# Reshaping an antibody against an enterobacterial PH domain-containing protein

The surface this antibody covered was mostly one face of a helix, acidic at one end and lined with hydrophobic side chains and an arginine toward the other, together with a neighbouring stretch near the N-terminus. It belongs to a PH domain-containing protein from Enterobacteriaceae. The structures and binding changes described here were all predicted by computation, and none was measured.

Target sequence: MTAINIPELYGRDFLVNFDTVKYIQVSDNEDCGDLIITFTDESRLVISVGLDRDEALGWLESIYRVLAPAAFTSKNKLWR

Starting antibody Fv: VH: EVQLVESGGGLIQPGGSLRLSCAASGLPFRLNEFSWVRQAPGKGLEWVSVLFLFGNTNYAGSVKGRFTISRDNSKNTLYLQMNSLRAEDTAVYYCARVRYMGAMDVWGQGTTVTVSS VL: DIQMTQSPSSLSASVGDRVTITCRASQSVGSRLNWYQQKPGKAPKLLIYAASKLQSGVPSRFSGSGSGTDFTLTISSLQPEDFATYYCQQSDFFSPWTFGPGTKVDIK

Residues are numbered sequentially along each chain, not by an antibody scheme. Each design was made from the baseline, meaning the best design up to that point, and compared with it.

## Heavy-chain N56M

Heavy-chain N56M produced tighter predicted binding. In CDR-H2, Asn56 had only grazed the target's Arg65, whereas methionine lay against it. An arginine has a hydrocarbon stem beneath its charged tip, which probably suited the flexible, nonpolar newcomer. Although light-chain contacts with the target's Phe72 and Arg80 fell away, this design became the baseline.

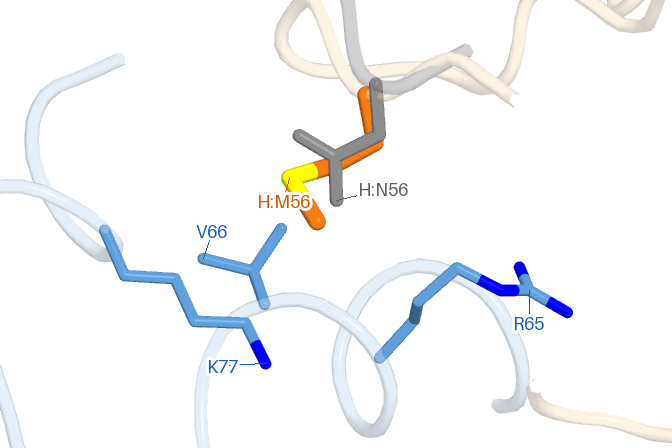
Heavy-chain N56M beside target Arg65, Val66 and Lys77, with the old side chain gray, the new one orange and target residues blue. In every panel, a dashed line is a polar contact in that particular model; the discussion ignores those that don't recur across predictions.

## Heavy-chain F52D

With heavy-chain F52D, the modelled interaction lost strength against the baseline. Phe52 in CDR-H2 had rested on the target's Arg65; aspartate formed a salt bridge with it and touched Trp79. New contacts appeared along the target's C-terminal tail, but hydrogen bonds to its Trp59 and Ser62 disappeared. The charge pair apparently could not replace nonpolar cover.

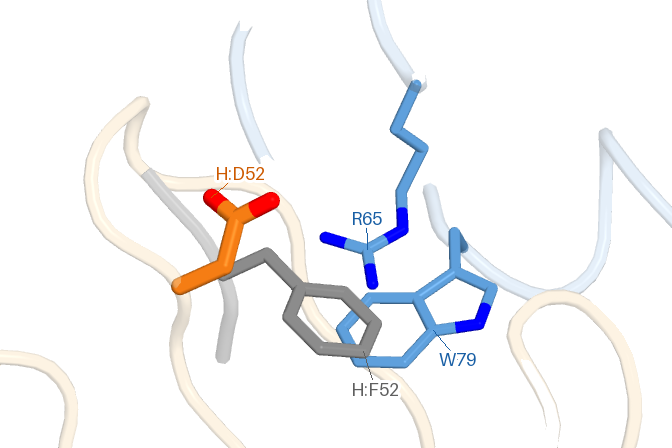
Heavy-chain F52D with target Arg65 and Trp79.

## Heavy-chain R99W

The heavy-chain R99W variant was predicted to be a weaker binder than the baseline. From CDR-H3, Arg99 had formed salt bridges with the target's Asp52, Asp54 and Glu55, while tryptophan merely leaned on Asp54. A bulky, largely nonpolar ring may have been an awkward neighbour for acidic groups that favor water.

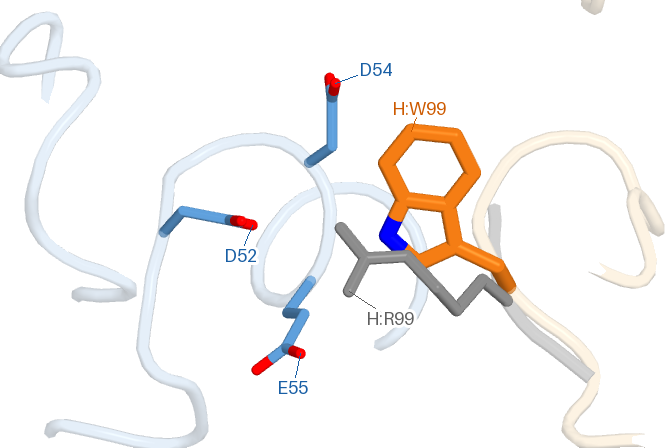
Heavy-chain R99W with target Asp52, Asp54 and Glu55.

## Heavy-chain M56D

With heavy-chain M56D, computed binding came out weaker than for the baseline. Methionine's contact with the target's Arg65 gave way to a faint brush with Arg65 and Val66, and no salt bridge formed. Reach and nonpolar surface seemed to matter more here than opposite charge.

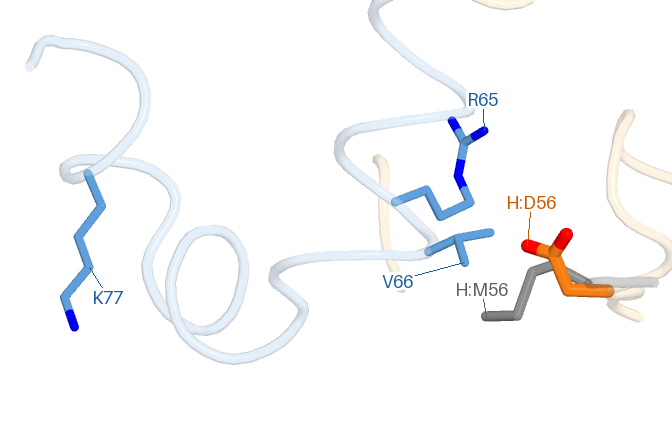
Heavy-chain M56D near target Arg65, Val66 and Lys77.

## Heavy-chain L31I

The binder with heavy-chain L31I underperformed the baseline in the prediction. Leu31 in CDR-H1 had nestled among the target's Pro7, Leu9, Val49 and Trp59. Isoleucine kept Pro7 and Trp59, including the backbone hydrogen bond to the latter, and heavy-chain Arg99 lost its bridge to the target's Asp54. Branching close to the backbone may have fitted this site poorly.

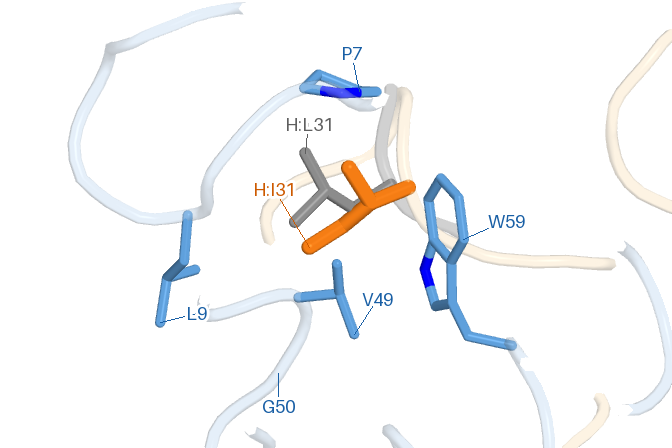
Heavy-chain L31I among target Pro7, Leu9, Val49 and Trp59.

## Heavy-chain Y100F and light-chain F93M

The form carrying heavy-chain Y100F and light-chain F93M was expected to grip the target about as tightly as the baseline. In CDR-H3, Phe100 kept tyrosine's footprint on the target helix and added Trp79. In CDR-L3, Met93 retained the target's Tyr64 and Arg65, traded Glu61 for Trp79, and gained a backbone hydrogen bond to Arg65. The added contacts brought no clear benefit, and the pair was dropped.

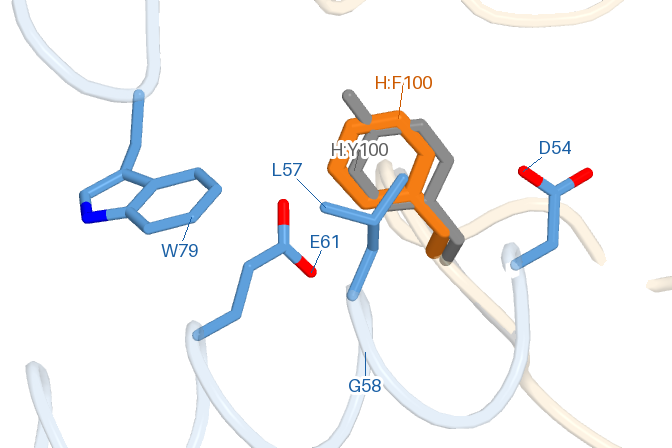
Heavy-chain Y100F with target Asp54, Leu57, Gly58, Glu61 and Trp79.

## Heavy-chain M56Y

Heavy-chain M56Y left predicted binding essentially unaltered. Tyrosine covered the target's Arg65, as methionine had, and extended to Val66. Either sizeable side chain seemed able to supply the needed surface, and methionine stayed.

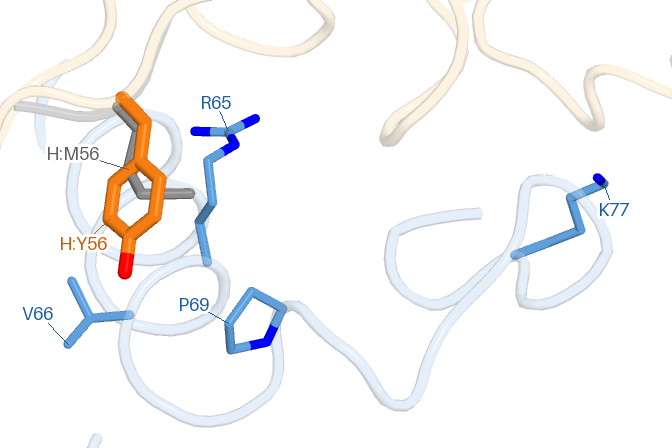
Heavy-chain M56Y with target Arg65, Val66, Pro69 and Lys77.

## Heavy-chain F52L

The modelled interaction of the heavy-chain F52L variant kept the strength of the baseline. Leucine preserved the contact with the target's Arg65 and also reached Trp79. Set beside the aspartate result, this suggested that the position needed hydrophobic character, though not necessarily a ring.

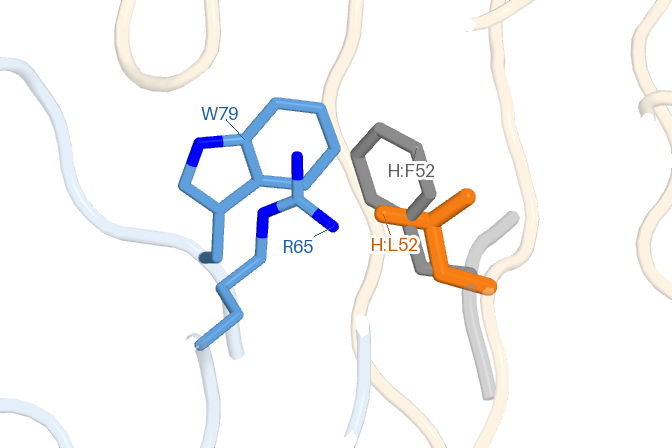
Heavy-chain F52L against target Arg65 and Trp79.

## Heavy-chain Y100F

Built alone on the baseline, heavy-chain Y100F was neither stronger nor weaker in predicted binding. Both rings lay across the target's Asp54, Leu57, Gly58 and Glu61, so the tyrosine hydroxyl appeared dispensable.

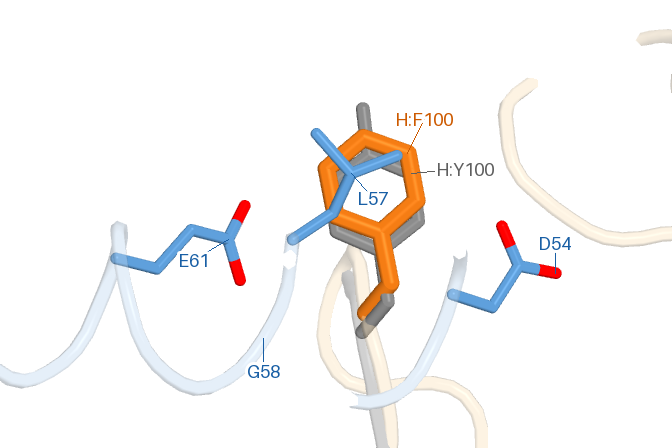
Heavy-chain Y100F over target Asp54, Leu57, Gly58 and Glu61.

## Heavy-chain F54V and R97K

With heavy-chain F54V and R97K together, computed binding came out weaker than for the baseline. Phe54 in CDR-H2 had spanned the target's Ile4, Trp59, Ser62, Ile63 and Val66; valine reached only Ser62 and Val66. In CDR-H3, Arg97 had paired with the target's Glu55, but lysine found no lasting partner. The antibody also shifted on the target. Lost ring contacts were a plausible cause, though the two substitutions could not be separated.

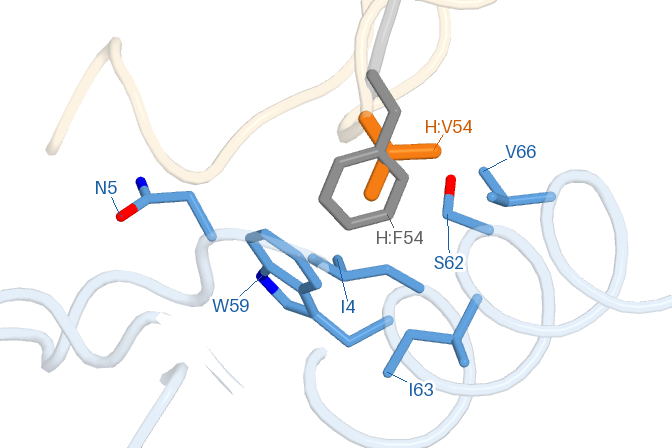
Heavy-chain F54V among target Ile4, Trp59, Ser62, Ile63 and Val66.

## Heavy-chain Y100A

The binder with heavy-chain Y100A was predicted to fall short of the baseline. Alanine still touched the target's Asp54 and Leu57 but let go of Gly58 and Glu61. Glycine leaves a flat spot on a helix, which a ring could presumably cover and a methyl group could not.

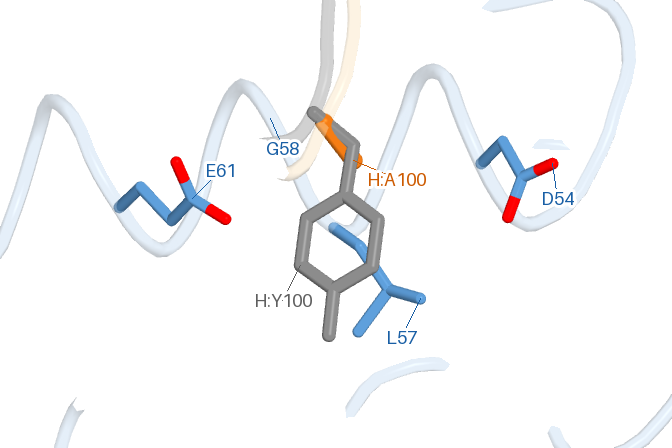
Heavy-chain Y100A beside target Asp54, Leu57, Gly58 and Glu61.

## Heavy-chain F54Y

The heavy-chain F54Y form was modelled as gripping the target more tightly. Tyrosine kept the target's Ile4, Trp59 and Val66, gave up Ser62 and Ile63, and reached Asn5, hydrogen bonding to its backbone. That bond likely helped anchor the ring. Several contacts elsewhere lapsed, including the bridge from heavy-chain Arg97 to the target's Glu55, yet this design became the baseline.

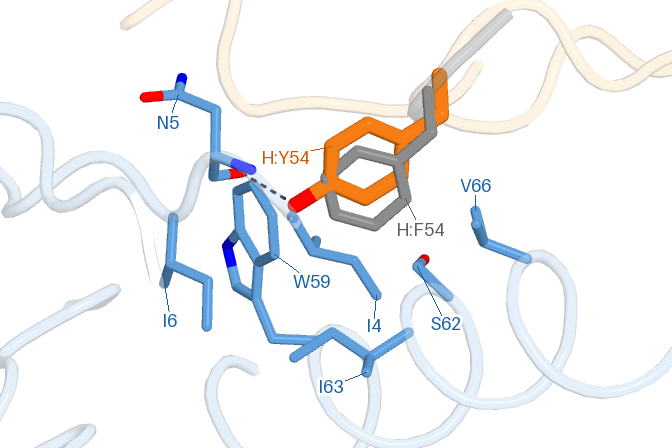
Heavy-chain F54Y with target Ile4, Asn5, Trp59 and Val66.

## Heavy-chain R99G

Heavy-chain R99G produced little change in predicted binding. The salt bridges to the target's Asp52 and Glu55 vanished, leaving glycine in marginal contact with Glu61. Exposed charge pairs often earn little because water competes for them. Although the baseline had changed, this hinted that tryptophan's earlier cost came from its bulk more than from the missing charge.

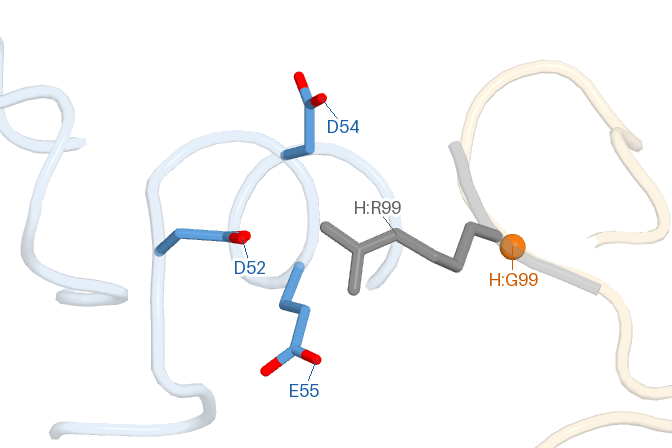
Heavy-chain R99G near target Asp52, Asp54 and Glu55.

## Heavy-chain L31F

The computed interaction of the heavy-chain L31F variant held level with the baseline. Phenylalanine kept leucine's contacts with the target's Pro7, Leu9 and Trp59 and added Glu8 and Val49, while heavy-chain Tyr100 slipped off the target's Gly58. The site evidently had room for a ring without rewarding it.

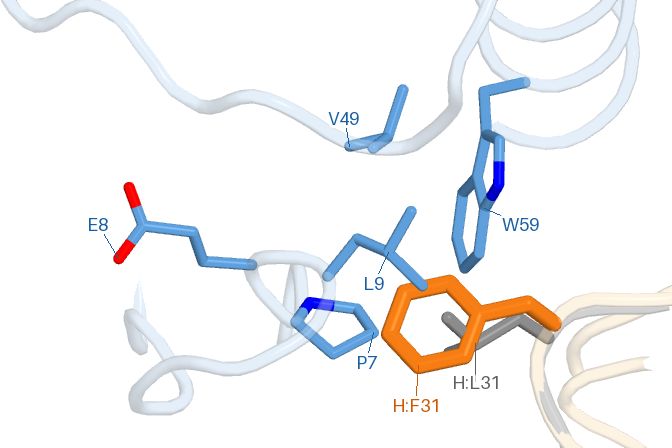
Heavy-chain L31F among target Pro7, Glu8, Leu9, Val49 and Trp59.

## Light-chain D92A

The light-chain D92A variant was predicted to bind neither more nor less strongly than the baseline. Asp92 in CDR-L3 had formed a salt bridge with the target's terminal Arg80, and alanine made no persistent contact. That bridge had come and gone between designs, so it was probably a loose attachment.

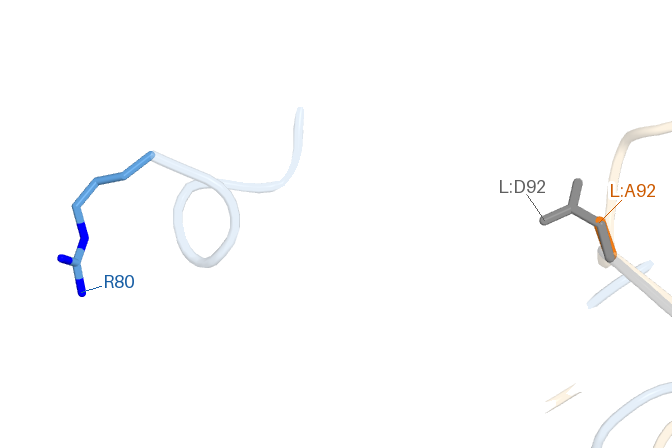
Light-chain D92A and target Arg80.

## Heavy-chain L31W

With heavy-chain L31W, modelled binding came out about equal to the baseline. Tryptophan held the target's Pro7 and Trp59 but not Leu9. Heavy-chain salt bridges to the target's Asp13 and Asp52 were lost, while light-chain Lys53 gained one to Asp54. Since isoleucine had also released Leu9, that loss alone seemed unable to explain its poorer showing.

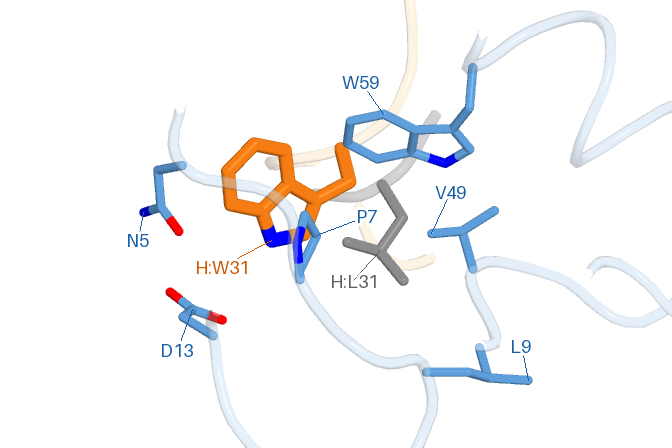
Heavy-chain L31W with target Pro7, Leu9, Asp13 and Trp59.

## Heavy-chain L53H and light-chain F93L

The binder with heavy-chain L53H and light-chain F93L was predicted to outbind the baseline. His53 in CDR-H2 met the target's Trp59 and Ser62, just as leucine had. Light-chain Leu93 kept the target's Glu61 and Tyr64, released Trp79, and exchanged side-chain contact with Arg65 for a backbone hydrogen bond. Light-chain Phe94 now settled against that arginine. The smaller residue may have let CDR-L3 sit more snugly, but neither substitution was tested alone. Both entered the baseline.

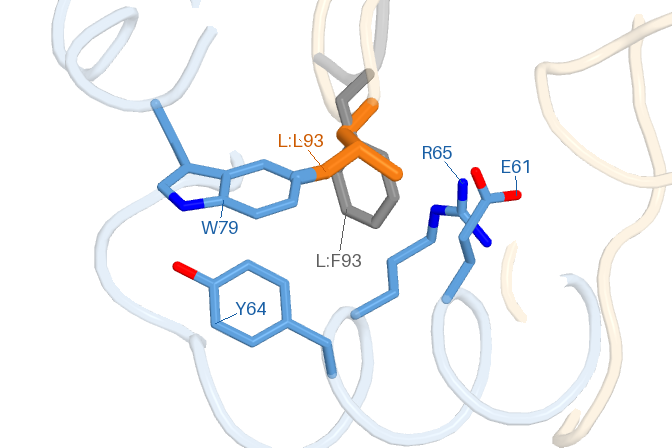
Light-chain F93L with target Glu61, Tyr64, Arg65 and Trp79.

## Light-chain F94M

The light-chain F94M form was expected to hold the target about as tightly as the baseline. Phe94 had lain against the target's Tyr64, Arg65 and Ala68, whereas methionine touched Trp79 instead. The contacts did not explain why so different a placement fared similarly, and phenylalanine was retained.

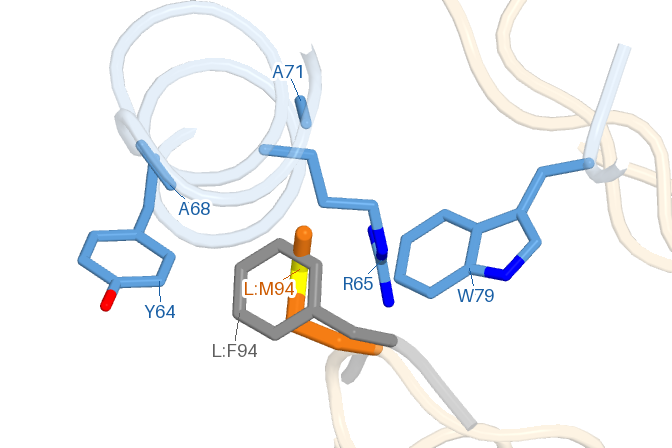
Light-chain F94M with target Tyr64, Arg65, Ala68 and Trp79.

## The resulting antibody

The best design carried heavy-chain L53H, F54Y and N56M with light-chain F93L. Its predicted binding was far better than that of the starting antibody, and its interface was modelled with confidence.

Final sequence: VH: EVQLVESGGGLIQPGGSLRLSCAASGLPFRLNEFSWVRQAPGKGLEWVSVLFHYGMTNYAGSVKGRFTISRDNSKNTLYLQMNSLRAEDTAVYYCARVRYMGAMDVWGQGTTVTVSS VL: DIQMTQSPSSLSASVGDRVTITCRASQSVGSRLNWYQQKPGKAPKLLIYAASKLQSGVPSRFSGSGSGTDFTLTISSLQPEDFATYYCQQSDLFSPWTFGPGTKVDIK

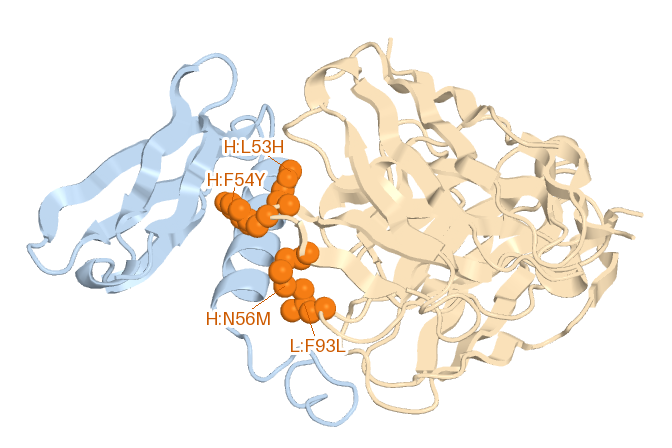
The whole final complex, with the target pale blue, the antibody pale orange and side chains that differ from the start as orange spheres.

## What this target wants

The predictions favored nonpolar cover along the target helix. Around the target's Arg65, that meant phenylalanine or leucine at heavy-chain 52 and methionine or tyrosine at heavy-chain 56. Heavy-chain 100 did best with a ring over the target's Gly58, and heavy-chain 54 with a tyrosine that could touch the target's Trp59 while hydrogen bonding to the Asn5 backbone. Heavy-chain 31 accepted leucine or an aromatic residue beside the target's Pro7. Histidine at heavy-chain 53 and leucine at light-chain 93 were favored as a pair.

Salt bridges from heavy-chain 99 and light-chain 92 each appeared optional. The predictions argued against aspartate at heavy-chain 52 or 56 despite the nearby positive charge, and against isoleucine at heavy-chain 31, tryptophan at 99, alanine at 100, and valine at 54 combined with lysine at 97.